# Mutating a nanobody against UPF0250 protein A3E87_08110

The target was the bacterial UPF0250 protein A3E87_08110, or possibly one domain of it.

Target sequence: MPTEQPSALQFPCEFPIKVIGNNSETFEIEVLTIIKQYVRNLRENAIRTKPSKNSKYLAITITINAQSQQQLDTIYQALNQCPLVQIAL

Starting nanobody: QVQLQESGGGLVQAGGSLRLSCAASGRTISDLVIGWFRKAPGKEREFVAAIILSDDDAYYADSVKGRFAFSRDNAKNTVYLQMNSLKPEDTAVYYCVAKVLHSEGLSAEDFALYWGQGTQVTVSS

Co-folded model of the target and the binder:
Amino acid sequence: MPTEQPSALQFPCEFPIKVIGNNSETFEIEVLTIIKQYVRNLRENAIRTKPSKNSKYLAITITINAQSQQQLDTIYQALNQCPLVQIAL
Amino acid sequence: QVQLQESGGGLVQAGGSLRLSCAASGRTISDLVIGWFRKAPGKEREFVAAIILSDDDAYYADSVKGRFAFSRDNAKNTVYLQMNSLKPEDTAVYYCVAKVLHSEGLSAEDFALYWGQGTQVTVSS
């Protein structure tokens, strides 16, 4: 769902990106790789993970200091096209 | 292919409740991740909640935790989002989105996002 309107968010802002995928080492690495392509100053404590109750799936929350709506849109496009990502929220 | 039909929006007073429905066809909901996004005028879309139906694992945005809850009706192939203690800030068009869980090899369907049409929720003060 692309946006065509100016963002109401006041940039820069702290923004939590939530990504759900199959629980694997490569999933975590790939998500971080994608995020780091578009975010220069990712803090050490920016990442939280929560496995599903049977550990089949992992939810990763990455809190970034978002600089613009274009940055956010680009990140979500990349995540949603990643084969290891079930969904980016 | 998956098709989604949203319903259950409307006008409600602050503190009130609504239940949104996302009815799926083409796939059983146990094969899906179903999420809800919302879009208010002048704001960017916002993640609300998501559920992995095979495990009933739900994830909620901090702004809605404790107020919103998923449920399901397998016979109707429908996922519900119960929204309680509604605030004017919850006013938005709510969209359900689905993606097929990929548990084995990857296909074009494994990347497809399926969107509902949106349902308006308006919370008056």

The site spanned strands bearing target K18, I20, Y57 and Q86 to L89, the S52 to K56 loop, and helical Y76, N80 and Q81. Numbering is sequential along each chain, with no antibody scheme. All structures and binding effects here were predicted by computer, and none was measured.

## S54L+Y59A+L106I

The starting nanobody had no reliable pose, so CDR2 residues S54 and Y59 and CDR3 residue L106 had no assignable contacts. With S54L+Y59A+L106I, predicted affinity fell. The pose remained uncertain, leaving the cause unclear.

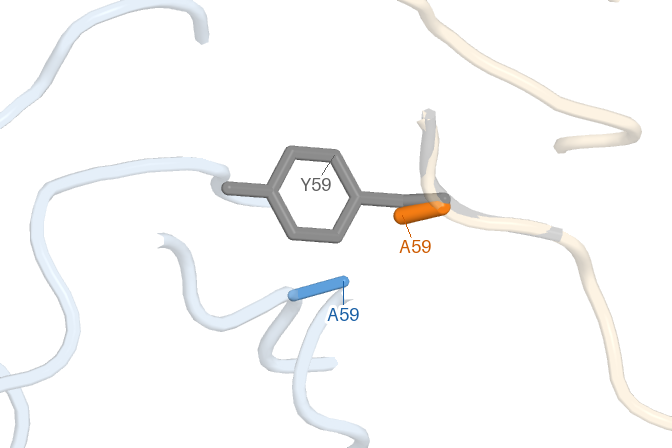
Y59A near target A59, with the old binder overlaid on the new pose (old side chain gray, new orange, target blue). Only one of the repeated predictions is pictured each time, with dashes for its possible hydrogen bonds; the discussion ignores those that don't recur across predictions.

## H102Y+L106I+F111L

These mutations changed three CDR3 residues of the start, all without known partners. Predicted affinity held about steady, and no dependable pose emerged.

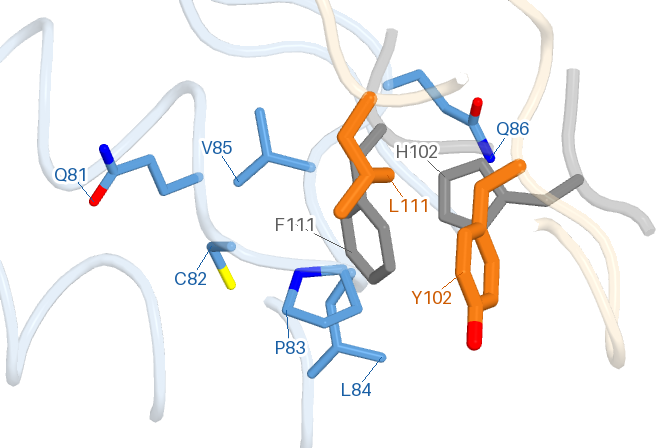
H102Y and F111L beside target Q81 to Q86.

## H102S+F111L

Here the same H102 and F111 became a small serine and a leucine. The design was expected to be a weaker binder than the start. Its placement was too uncertain to suggest why.

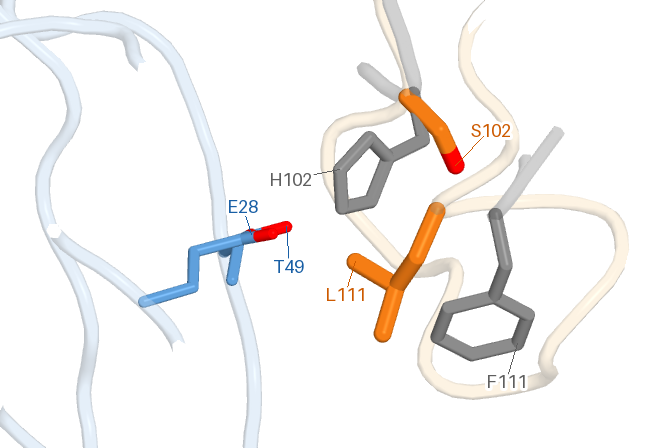
H102S and F111L near target E28 and T49, with the old binder overlaid on the new pose.

## I52F+K99Q+H102L

This design enlarged I52 in CDR2, removed the charge of K99 in CDR3 and made H102 aliphatic, again without known contacts. The combination was predicted to diminish binding, and the pose stayed unresolved.

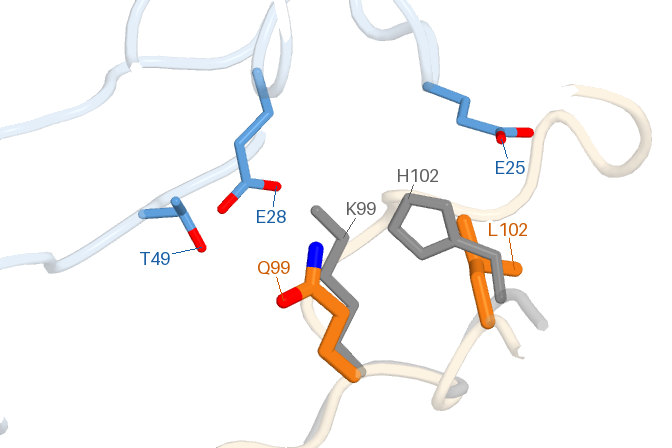
K99Q and H102L near target E25, E28 and T49, with the old binder overlaid on the new pose.

## I52T+L101K

Two hydrophobic residues with unknown partners, I52 and CDR3's L101, became polar and positively charged, respectively. Predicted affinity dropped, with no trustworthy contacts to explain it.

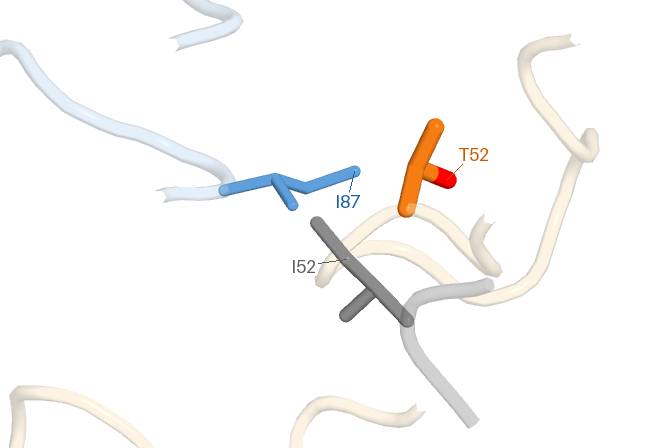
I52T near target I87, with the old binder overlaid on the new pose.

## L101E

The same leucine in the starting nanobody now became a negatively charged glutamate. Predicted affinity rose, making this the best design so far. A credible pose appeared, with E101 hydrogen-bonded to target Y57. A carboxylate can accept a bond from a tyrosine hydroxyl, which leucine cannot, and this may have helped settle the orientation.

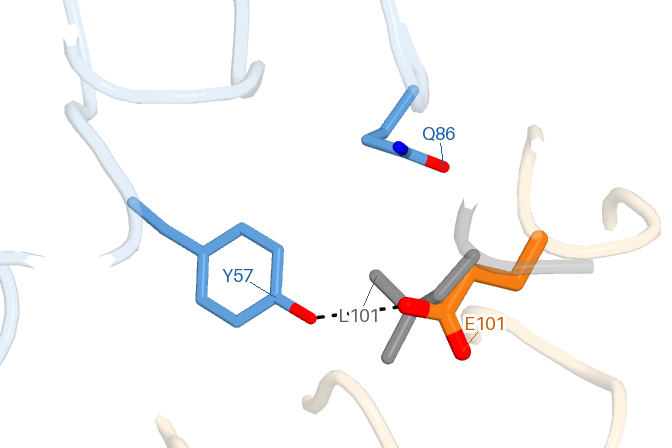
L101E with target Y57 and Q86.

## Y59M

In the L101E design, binder Y59 lay against target I20, S52 and A59. Methionine was predicted to boost binding and was kept. M59 still met target I20 and S52, while binder D57 gained contact with target N54 and binder K99 left target Q86. A flexible hydrophobic chain perhaps fitted this patch more easily than a rigid ring.

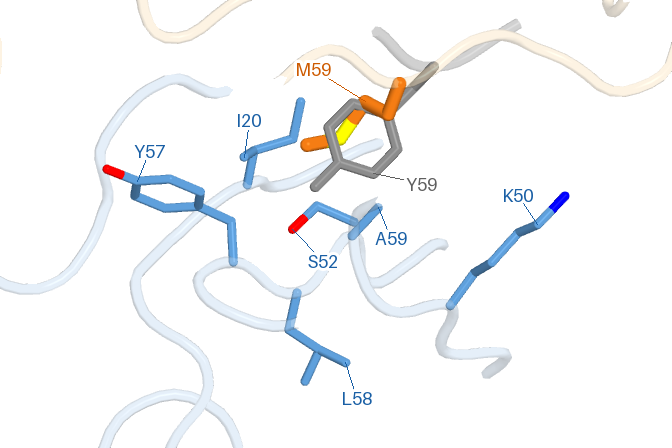
Y59M among target I20, K50, S52 and Y57 to A59.

## V33T+A58T+A108P+F111L

Binder V33 in CDR1 rested on target I87, and A58 in CDR2 grazed target K53. In CDR3, A108 had no lasting contact, while F111 covered target Q81 and P83. The design was expected to be a stronger binder, and all four mutations were carried forward.

T33 reached both target Q86 and I87, T58 formed a backbone-to-backbone hydrogen bond with target K53, and binder D57 bonded to the backbone of target K56. P108 stayed clear, and L111 only brushed target N80 and Q81. Closer bonding to the target loop may have outweighed contacts lost at target Y76, P83 and V85, though no single mutation could be credited.

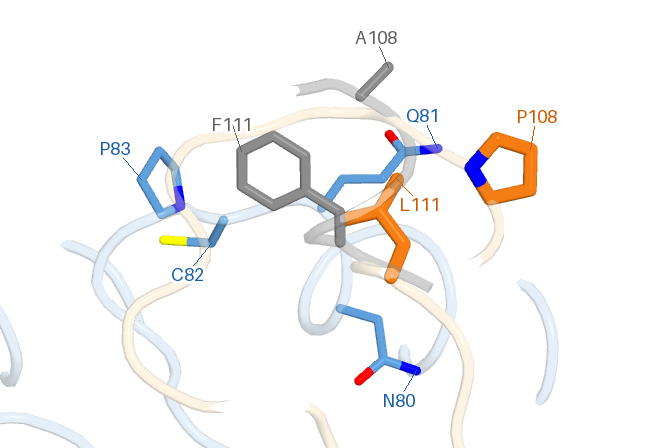
F111L and A108P near target N80 to P83.

## T33L+D55S+T58Y+E101K

Binder T33 and E101 both touched target Q86, and T58 held its backbone bond. D55 in CDR2 formed a salt bridge with target K56 and a hydrogen bond with target Y57. Predicted affinity fell sharply on replacing all four, and the pose was no longer reliable. Removing two acids and adding a lysine probably suited this lysine-bearing surface poorly, although the bulkier L33 and Y58 could also have interfered.

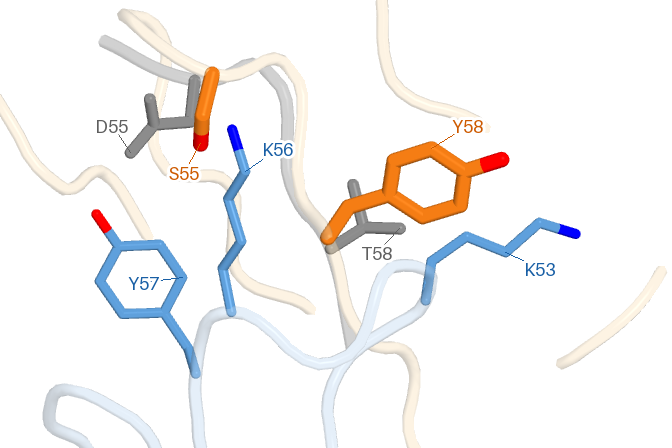
D55S and T58Y with target K53, K56 and Y57.

## V100I+H102P+L113I

In CDR3, V100 and H102 skimmed target Q86, and L113 sat on target I87. These mutations were predicted to boost binding, giving a new best design so far.

P102 nestled against target P83 and Q86, I113 met target N80, and I100 made no persistent contact. Binder K99 regained a backbone bond to target V85 and framework F37 reached target P2, while E101 eased away from target Q86. Proline may have stiffened CDR3 while supplying a nonpolar surface, but its share was not isolated.

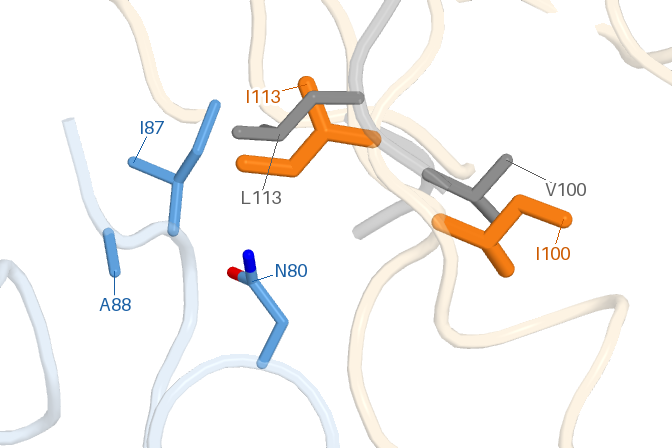
L113I and V100I near target N80, I87 and A88.

## S103G

S103 in CDR3 had no regular partner on the target. Glycine left predicted affinity essentially unchanged and was not adopted. It made no contact either, and although the F37 contact and K99's bond to target V85 disappeared, the serine side chain seemed to matter little.

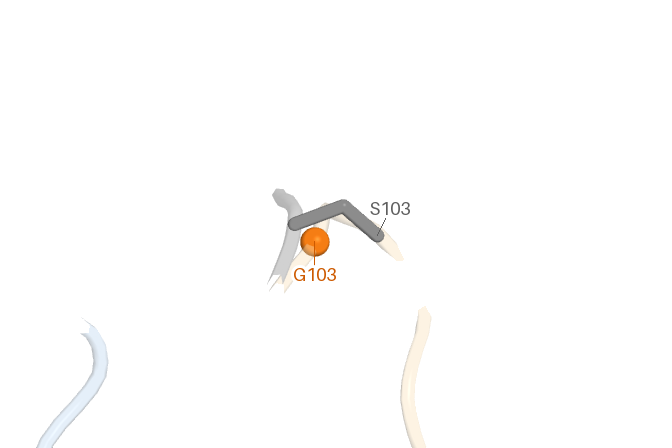
S103G, with no target residue near enough to draw.

## E101Q+P102L+L111F+I113V

Binder E101 now only grazed target Y57 and Q86, while P102 lay on target P83 and Q86, L111 on target Q81, and I113 on target N80. Predicted affinity stayed level, so the four swaps were set aside. L102 touched target P83 and V85, and the others kept their partners. Similar chemistry apparently sufficed, and the charge at binder position 101 seemed dispensable in this setting.

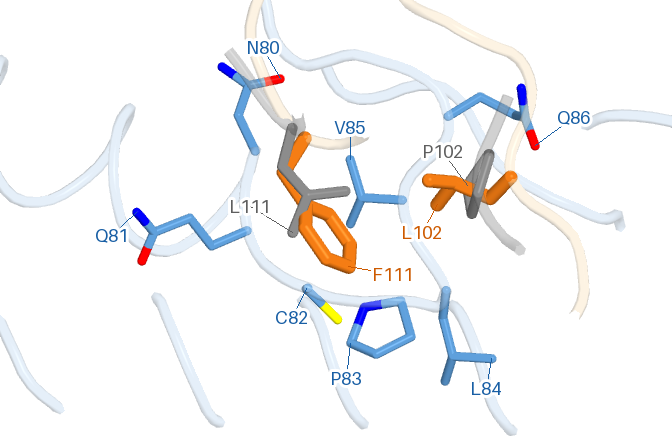
P102L and L111F along target N80 to Q86.

## T33R+S54Q+D57E+M59E

Binder T33 hydrogen-bonded to target Q86, S54 brushed target Y57, and M59 covered target I20, S52 and A59. Binder D57 bonded to target S52 and the backbones of target K53, N54 and K56. The design was expected to be a much weaker binder and lost its defined pose. Plausibly, the longer E57 disrupted that network, E59 put charge against hydrophobic residues, or R33 was too large.

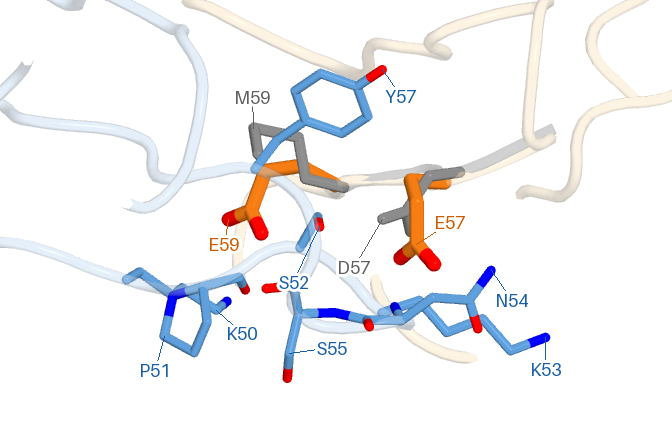
D57E and M59E by target K50 to S55 and Y57, with the variant overlaid on the earlier pose.

## P102R+L111I

Binder P102 lay against target P83 and Q86, and L111 against target Q81. Together these mutations were predicted to diminish binding. R102 hydrogen-bonded to the backbones of target N80 and C82 and to target Q86, but I111 barely reached target N80, which binder K99 no longer packed against. The added hydrogen bonds may not have repaid the lost packing.

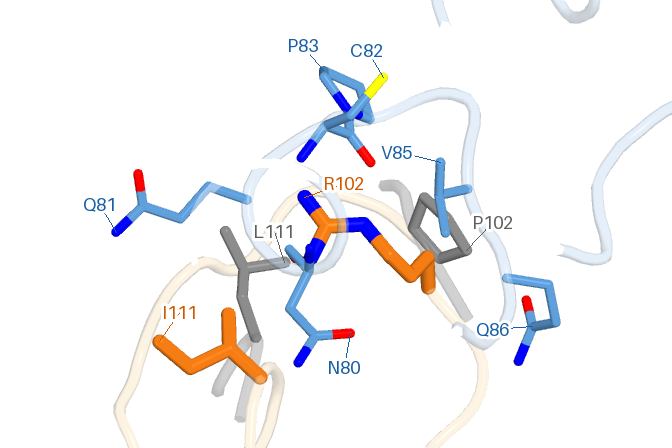
P102R and L111I with target N80 to P83, V85 and Q86.

## I52S

Binder I52 leaned on target Y57. With serine there, predicted affinity plunged and no reliable pose remained. This lone change suggested that isoleucine's hydrophobic shape supported the tyrosine ring. The earlier phenylalanine and threonine designs were consistent with that, though they carried other mutations.

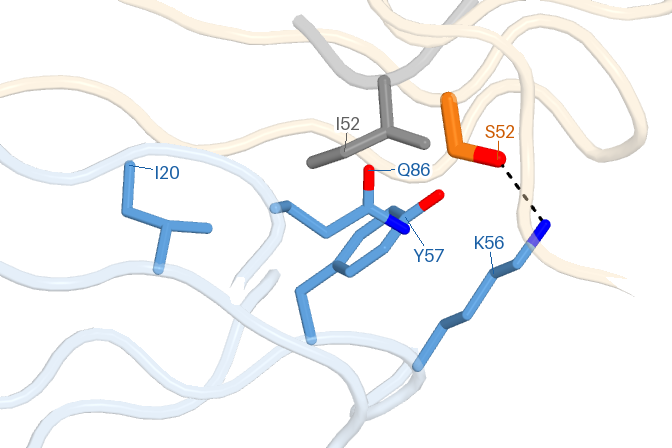
I52S near target I20, K56, Y57 and Q86.

## S54H+A112I

Binder S54 lightly touched target Y57, and A112 in CDR3 had no stable contact. Predicted affinity rose, and both mutations were retained. Neither new side chain added contacts. Instead, the backbones of binder P108 and L111 bonded to target Q81, and framework W115 met target E4 as F37 left target P2. The benefit may have come indirectly, through the shape of CDR3.

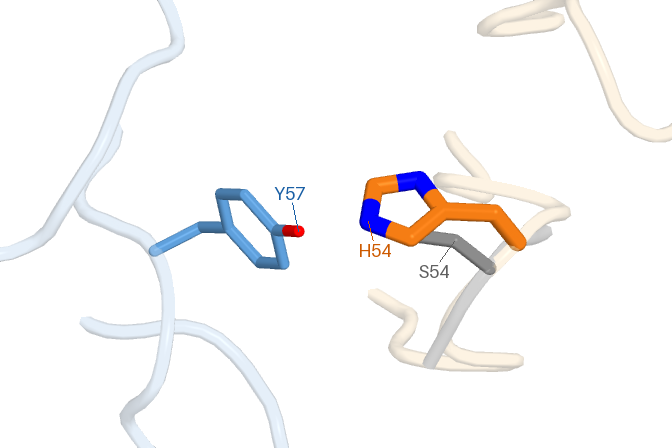
S54H beside target Y57.

## What this target wants

The S54H+A112I design was the best overall, with a confidently modelled interface and far higher predicted affinity than the start.

Final sequence: QVQLQESGGGLVQAGGSLRLSCAASGRTISDLTIGWFRKAPGKEREFVAAIILHDDDTMYADSVKGRFAFSRDNAKNTVYLQMNSLKPEDTAVYYCVAKIEPSEGLSPEDLIIYWGQGTQVTVSS

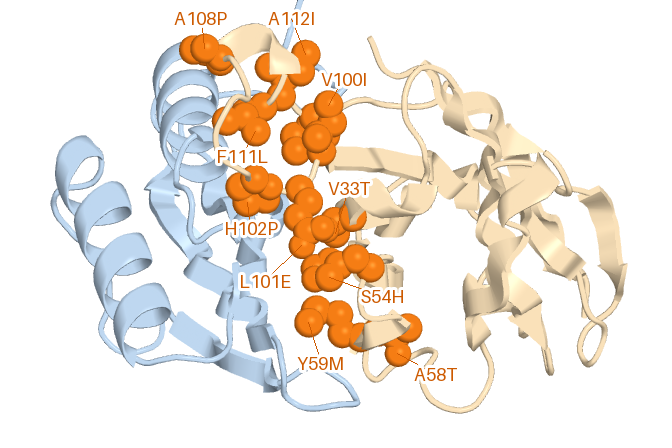
The final complex, with the target pale blue, the binder pale orange and mutated side chains as orange spheres.

In CDR2, the predictions favored isoleucine at binder position 52 against target Y57 and a flexible hydrophobic M59 against target I20. Short acidic D55 and D57 held the target's S52 to K56 loop, helped by the backbone of T58.

Elsewhere they favored a small polar T33 at target Q86 and I87, K99 bonding to the backbones of target N80 and V85, and nonpolar residues at binder positions 102, 111 and 113 along target N80 to I87. Binder position 101 accepted glutamate or glutamine. The framework contributed too: F37 and F47 covered target L89, R45 bonded to target Y76, and D62 paired with target K50.

The clearest thing to avoid was serine at binder position 52. Altering D55 or D57, charging position 59, enlarging position 33, or placing positive charge at 101 or 102 also accompanied weaker predicted binding, though always alongside other mutations.